Biochemist: The target is the 4-fold beta flower domain-containing protein.

Target sequence: MVEYIFKTNGIYFGFIHDNSLFSRDGIYLGWIETRFVWDSNGHFRGEIKEFGGYKFILRNMFLFPPLPKIPSVRPPSPPIPPPVSNIPPIIIPVGFKDAFNGN

Starting minibinder: MYFLEFEDLNDETQFMSIDEFLDEKIKEYEENPEDGFNFEDKEEVVEAIKEQAKVYDEDGELIEDEDGKPSDILLAQLSKREGNERFRKILYKQ

Co-folded model of the target and the binder:
């Protein structure tokens, strides 16, 4: 049960395995509770959003983040899934941005 | 004095003055500089706010979007703060 995550510029960013978020190289980045994404330090990062059948992690910059949480126990590293092709860049609603910088 | 009504991340209605909302955004930026709006200009900030909030007057009356009145109110509120370096860094890309 692997969910692939893209950046809004269309680049493959990473994957979700058992509600844990990993970079494309398998580095633990945080965890998922419902649609909400928390980084490995327990700070809120954003929400999972779906556009055109692809998933993104976006931060609503208008809203205030919830308070930090105690970090989840780091999971064992999963098998790294096969990489996926990049997609065309998308247009997102005003006030949202990619929750994770990099790549 | 004008107020914003919006739904938070938990779908709970929040009601704040525009001044209080903007002050809290400054605090958020001070605690986490990457949490700023990072928009091109104040017009984009107004668009983002209008997309997600309703504007009310001091008497609790909704300001209907006739002739751009909510936009004018929001622009005036943002313009009052643009002399503040902290606030400009929150609003605009560097």
């Amino acid at each position: 049960m692997v969910e692939y995550i893209f950046k809004t510029n269309g680049i493959y960013f990473g994957f979700i395995h058992d509600n844990s978020l990993f970079s494309r190289d398998g580095i633990y980045l945080g965890w998922i509770e419902t649609r909400f994404v928390w980084d490995s330090n327990g700070h809120f990062r954003g929400e999972i959003k779906e556009f055109g059948g692809y998933k993104f992690i976006l931060r609503n910059m208008f809203l205030f983040p919830p308070l930090p949480k105690i970090p989840s126990v780091r999971p064992p590293s999963p098998p790294i899934p096969p990489p996926v092709s990049n997609i065309p860049p998308i247009i997102i609603p005003v006030g949202f941005k990619d929750a994770f910088n990099g790549n | 004095m004008y107020f914003l009504e919006f739904e938070d991340l938990n779908d709970e209605t929040q009601f704040m003055s525009i001044d209080e909302f903007l002050d809290e955004k400054i605090k958020e930026y001070e605690e986490n500089p990457e949490d700023g709006f990072n928009f091109e200009d104040k017009e984009e900030v107004v668009e983002a706010i209008k997309e997600q909030a309703k504007v009310y007057d001091e008497d609790g009356e909704l300001i209907e979007d006739e002739d751009g009145k909510p936009s004018d109110i929001l622009l005036a509120q943002l313009s009052k703060r643009e002399g503040n370096e902290r606030f400009r860094k929150i609003l605009y890309k560097q």

Structural biologist: All the structures and binding effects we discuss are inferred by computation rather than measured.

Biochemist: Binder L9 lies in a loop against target F36, F44, E47, L63 and P66, and its backbone hydrogen-bonds to target R35. Does L9A strengthen or weaken the complex with the target?

Structural biologist: It is predicted to weaken it greatly, leaving no reliable bound pose. Alanine can make the same backbone bond, so the likely loss is the leucine side chain, which fills a largely hydrophobic pocket. The starting design remains our reference, the best so far and the one we mutate next.

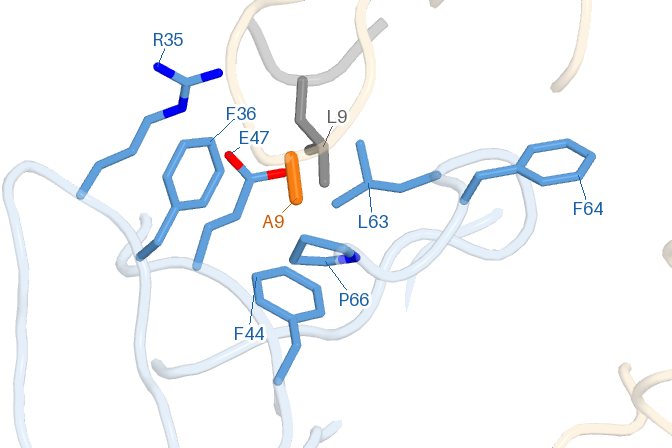
Binder L9A, with the old side chain gray, the new one orange, and target residues including R35, F36, F44 and L63 blue. Only one of the repeated predictions is pictured each time, with dashes for its possible hydrogen bonds; the text goes by what most predictions agree on, which may be fewer bonds.

Biochemist: Now L9M changes that leucine, alongside F21L, E28D and A53V. In binder helix 1, F21 touches target F62 and F64, while E28 forms a salt bridge with target R59 and touches P65. Binder loop residue A53 meets target F62. Is binding enhanced by this variant?

Structural biologist: No, predicted binding is sharply diminished, and the binder cannot be placed with confidence. Reshaping several hydrophobic contacts while shortening an acid may spoil the fit, but no single mutation can be blamed.

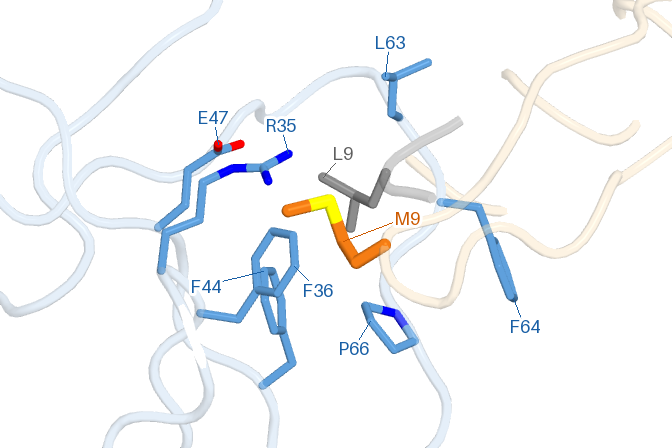
Binder L9M, with target residues including F36, F44, L63 and P66.

Biochemist: Binder N32 is a loop residue with no lasting target contact. Does N32D favour binding or disfavour it?

Structural biologist: Neither, it seems from the prediction. The aspartate also stays unengaged. A salt bridge appears between binder E34 and target R45, but with no clear benefit, so the reference stays.

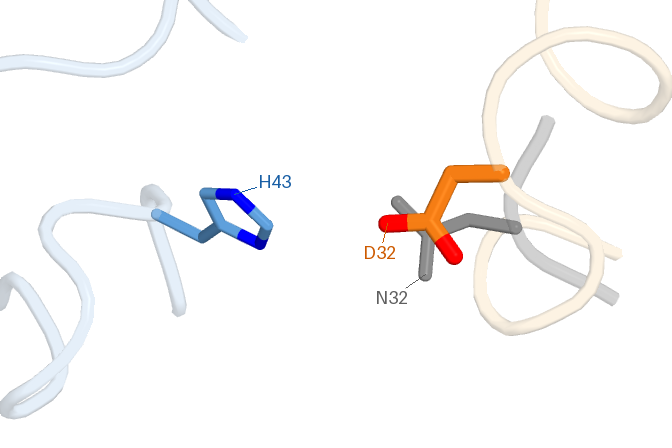
Binder N32D, shown with target H43.

Biochemist: Binder F37, in a loop, rests on target M61. Does F37W strengthen or weaken the complex?

Structural biologist: It does neither in the model. Tryptophan keeps that contact and adds a hydrogen bond to the M61 backbone. That bond may merely replace one to water, and the mutation is not kept.

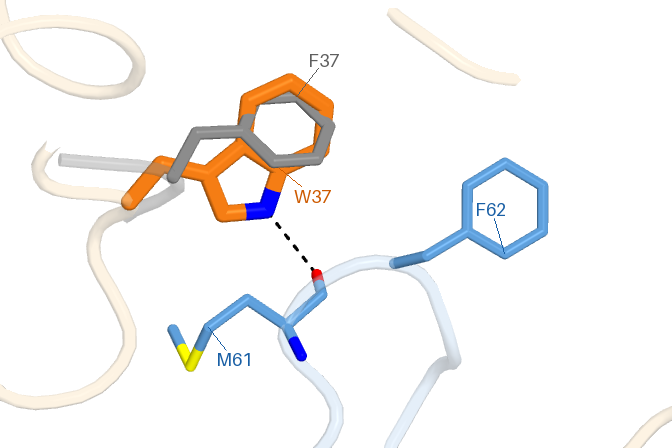
Binder F37W, with target M61 and F62.

Biochemist: Binder K25, in helix 1, hydrogen-bonds to the backbone of target M61, F62 and L63 and lies against F64. Binder P70, in helix 3, has no persistent contact. Is binding enhanced by K25Q with P70I?

Structural biologist: No, it is predicted to be greatly diminished, with no dependable pose. Lysine's charged tip can engage a cluster of backbone carbonyls, which shorter, neutral glutamine probably cannot match. Still, replacing the proline could also disturb the binder.

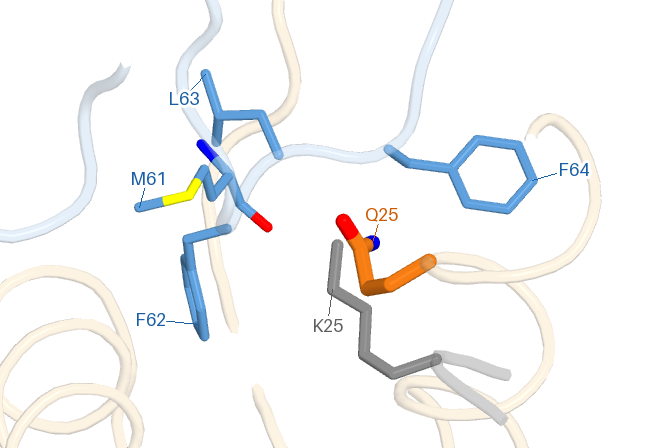
Binder K25Q, with target M61, F62, L63 and F64.

Biochemist: Next door in helix 1, binder E24 leans on target F64. Does E24F favour binding or disfavour it?

Structural biologist: It strongly disfavours it in the prediction, and no credible complex emerges. Pairing aromatic rings sounds attractive, but a rigid ring may not fit here. Without a pose, that remains a guess.

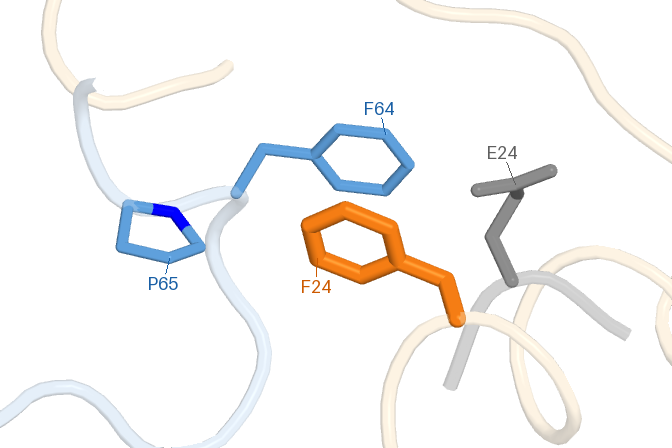
Binder E24F, with target F64 and P65.

Biochemist: Binder F21 touches target F62 and F64, while binder Q52, in helix 2, hydrogen-bonds to target N60 and touches F62. Does F21I with Q52L strengthen or weaken the complex?

Structural biologist: It weakens the modelled complex severely, leaving the binder's placement uncertain. Isoleucine lacks the aromatic face, and leucine's side chain cannot hydrogen-bond. Either loss, or both, could be responsible.

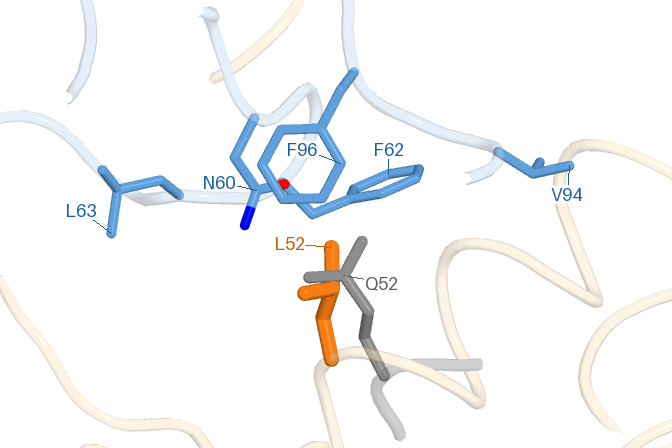
Binder Q52L, with target residues including N60, F62 and V94.

Biochemist: Binder loop residue E34 hydrogen-bonds to target N101 and, through its backbone, to target K97. Binder E44, in helix 2, only grazes target V94. Is binding enhanced by E34S with E44R?

Structural biologist: No, predicted binding is essentially unaltered. Serine holds no steady contact, arginine still just brushes V94, and binder L9 loses touch with target E47. Those lost contacts appear dispensable. The starting design is still the reference.

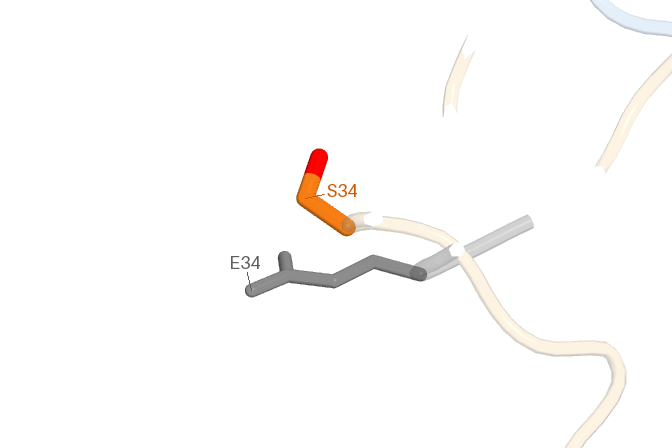
Binder E34S, with the old binder laid onto the new pose and no target residue near enough to draw.

Biochemist: Return to binder E24, lying against target F64. Does E24R favour binding or disfavour it?

Structural biologist: It favours it, by prediction, and E24R enters the reference. Arginine keeps the F64 contact, and binder E34 gains a salt bridge to target R45. That bridge also appeared with N32D without helping, so it is a doubtful explanation. Perhaps arginine's long, flexible chain lies along F64 more comfortably than glutamate or a rigid ring.

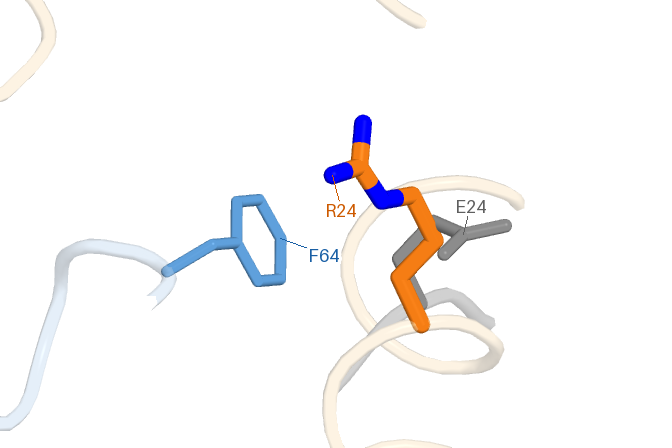
Binder E24R, with target F64.

Biochemist: Binder loop residue N38 skims target K97, and binder I49, in helix 2, sits against target F62. Does N38E with I49N strengthen or weaken the complex?

Structural biologist: It is computed to weaken it greatly, and no trustworthy pose remains. I suspect the polar asparagine beside the F62 ring, though the added acid is not tested separately.

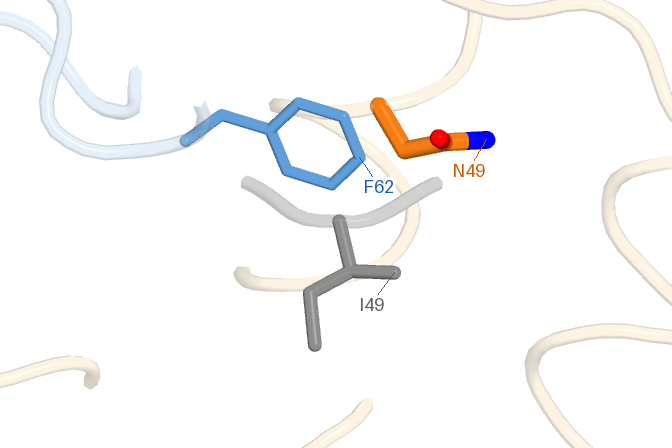
Binder I49N, with target F62.

Biochemist: Binder F37 still rests on target M61. Is binding enhanced by the F37P variant?

Structural biologist: No, it is essentially unaltered in the model. Proline also touches M61, suggesting that this loop contact needs no aromatic ring. The reference keeps F37.

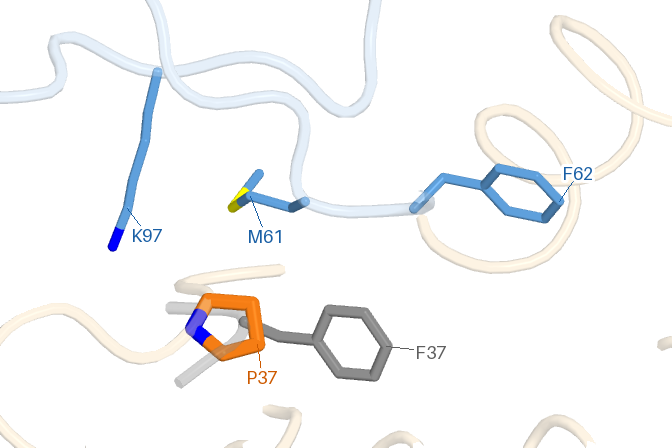
Binder F37P, with target M61, F62 and K97.

Biochemist: Binder E28 pairs with target R59 and touches P65, while binder Q52 engages target N60 and F62. Does E28Q with Q52N favour binding or disfavour it?

Structural biologist: The pair is predicted to favour it, and both mutations join the reference. Binder Q28 loses the salt bridge but stays on P65, N52 preserves its predecessor's contacts, and binder F6 now reaches target F64. The shorter amide at 52 may allow a closer fit, but neither mutation is isolated.

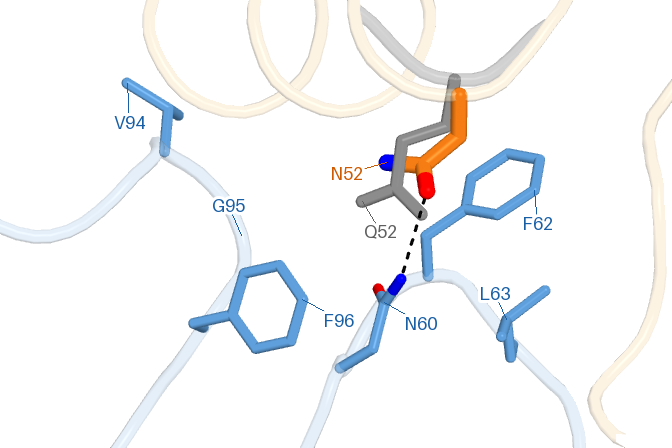
Binder Q52N, with target residues including N60, F62 and V94.

Biochemist: Consider F6Y, F21W, A48M and I90L together. Binder F6, in strand 1, touches target F62, L63 and F64, and binder F21 touches F62 and F64. Binder A48, in helix 2, meets target V94, while I90, in helix 4, has no stable contact. Does this set strengthen or weaken the complex?

Structural biologist: It strengthens the predicted complex, and this design becomes the reference. Binder M48 spans target M61, F62, V94 and G95. Binder W21 keeps its ring contacts and hydrogen-bonds to the F62 backbone, Y6 keeps F62 and L63, and L90 stays unengaged.

Elsewhere, binder L4 reaches target F62, the binder G36 backbone bonds to target K97, binder F39 shifts from target G95 to V94, and binder Q28 slips from target P65. Fuller burial of F62 is a plausible reason, but the credit belongs to the whole set.

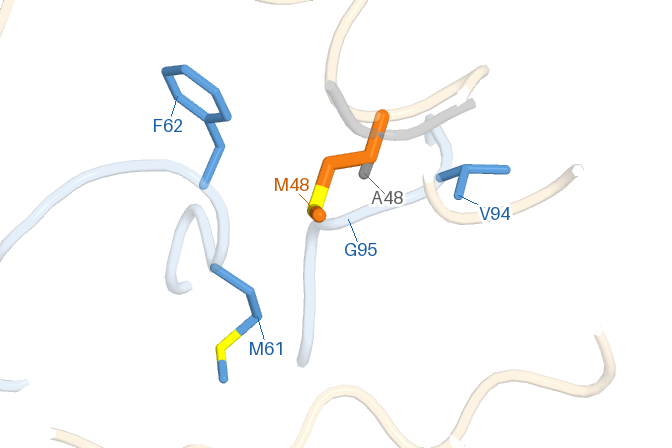
Binder A48M, with target M61, F62, V94 and G95.

Biochemist: Binder Q28 now only brushes target R59, L63, F64 and P65, and binder F37 lies on target M61. Is binding enhanced by Q28E with F37D?

Structural biologist: No, computed binding is about the same, so the reference stands. Binder E28 regains the R59 bridge and P65 contact. Binder D37 hardly reaches M61, but Y29 and F39 move onto it, perhaps compensating. Meanwhile, binder K25 loses its bond to target F62, and binder F39 and M48 leave target V94.

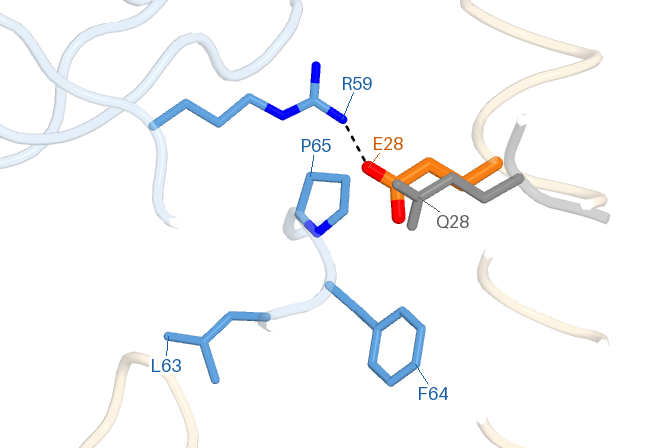
Binder Q28E, with target R59, L63, F64 and P65.

Biochemist: Binder D41 sits in a loop without a regular target partner. Does D41N favour binding or disfavour it?

Structural biologist: Neither, the prediction suggests. Asparagine finds no partner either, so this charge probably matters little. The mutation is not carried forward.

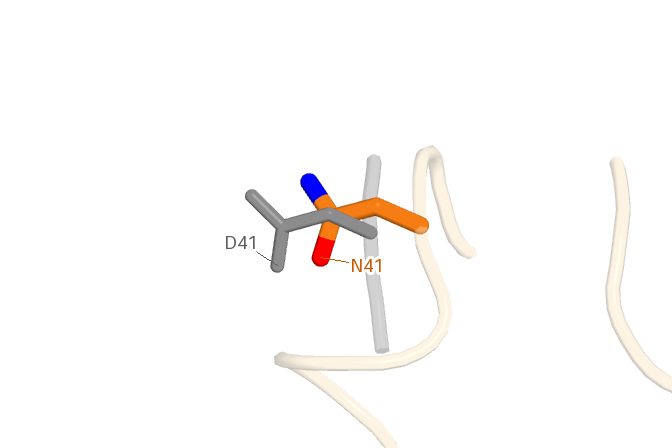
Binder D41N, with no target residue close enough to show.

Biochemist: Binder W21 contacts target F62 and F64 and bonds to the F62 backbone, while binder Q28 lightly touches the stretch around target P65. Does W21F with Q28E strengthen or weaken the complex?

Structural biologist: It is expected to do neither, and the reference is unchanged. Phenylalanine keeps the ring contacts without the hydrogen bond, and glutamate touches P65 without bridging to target R59. Aromatic packing may therefore matter more at 21 than the extra bond.

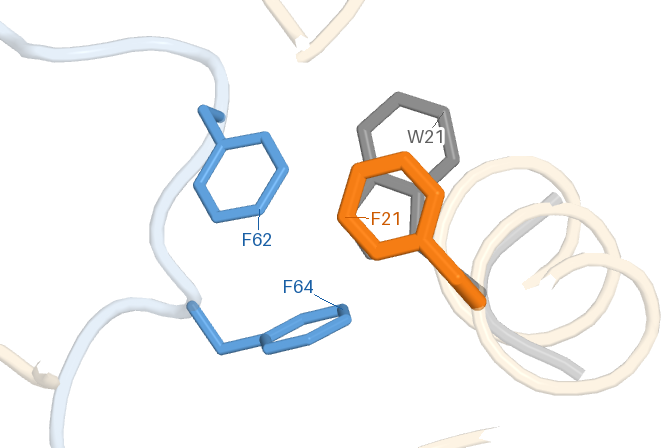
Binder W21F, with target F62 and F64.

Biochemist: Take L9W, K25F, D35E and E47D. Binder L9 fills the pocket by target F36 and F44, and binder K25 grips the target backbone from M61 to L63. Binder loop residue D35 pairs with target R59, and binder E47, in helix 2, touches target V94. Is binding enhanced by this variant?

Structural biologist: No, predicted binding is diminished. Binder W9 rests only on target F36 and P66, and F25 loses the backbone bonds, while both acids keep their partners. Binder Q28 and Y29 gain contacts, but W21 loses its hydrogen bond, and F39 and M48 leave target V94. An oversized residue at 9 and the missing amine at 25 are the likeliest causes, though neither is isolated.

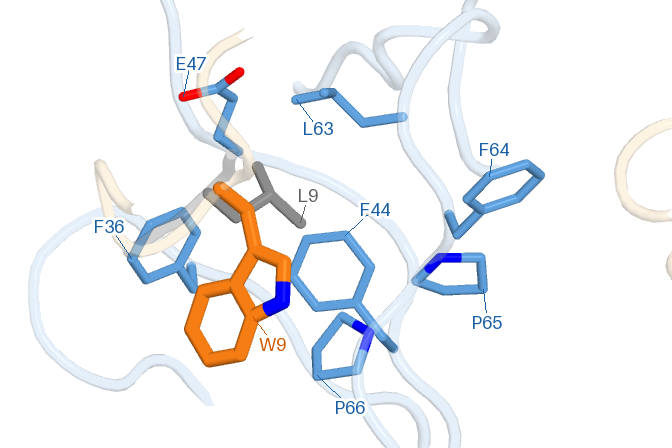
Binder L9W, with target residues including F36, F44, L63 and P66.

Biochemist: What about Y6F, W21F, F37E and M48A? Binder Y6 and W21 lie against target F62 and its neighbours, binder F37 meets target M61, and binder M48 spans target M61, F62, V94 and G95. Does this set favour binding or disfavour it?

Structural biologist: It disfavours it in the model. Binder F6 and F21 keep their packing, but the hydrogen bond at 21 goes, E37 disengages, and A48 reaches only V94. Binder L4, G36 and F39 lose contacts too. Since W21F and an acid at 37 were each tolerated in other combinations, I suspect the loss of methionine, perhaps compounded by E37 also uncovering target M61.

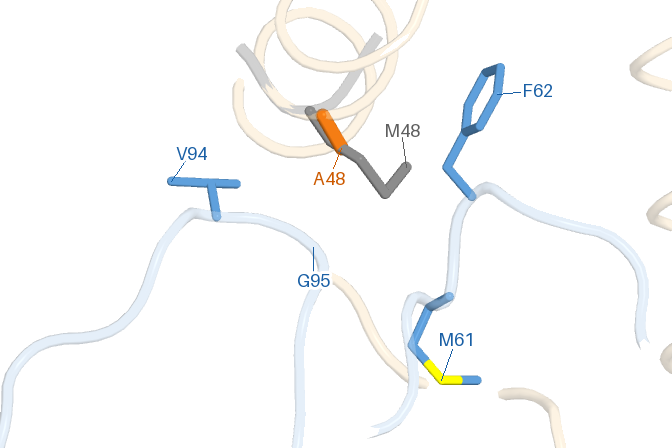
Binder M48A, with target M61, F62, V94 and G95.

Biochemist: Which design is best overall?

Structural biologist: The one carrying F6Y, F21W, E24R, E28Q, A48M, Q52N and I90L. It is predicted to bind far better than the start, with a confidently modelled interface.

Its sequence: MYFLEYEDLNDETQFMSIDEWLDRKIKQYEENPEDGFNFEDKEEVVEMIKENAKVYDEDGELIEDEDGKPSDILLAQLSKREGNERFRKLLYKQ

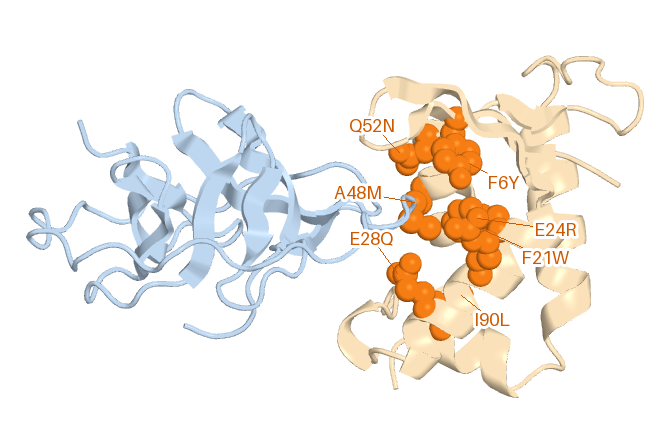
The whole final complex, with the target pale blue, the binder pale orange and side chains that differ from the start as orange spheres.

Biochemist: So what does this target want from a binder?

Structural biologist: The predictions favour enclosing the target loop from M61 to F64, covering its hydrophobic side chains while hydrogen-bonding to its backbone. On the binder, that means aromatics at 6 and 21, methionine at 48, isoleucine at 49, lysine at 25 for the backbone, and an amide at 52 for target N60. Those preferences come from combined mutations. Single mutations support leucine at 9, in the pocket by target F36 and F44, and arginine at 24, beside target F64.

Binder positions 32, 34, 37, 41 and 44 tolerate the changes tried, apart from the unresolved F37E, and an extra salt bridge or hydrogen bond does not reliably improve predicted binding. Avoid alanine at 9 and phenylalanine at 24. Be wary, too, of bulk at 9, replacing K25, losing the ring at 21 or the amide at 52, shrinking M48, or making position 49 polar.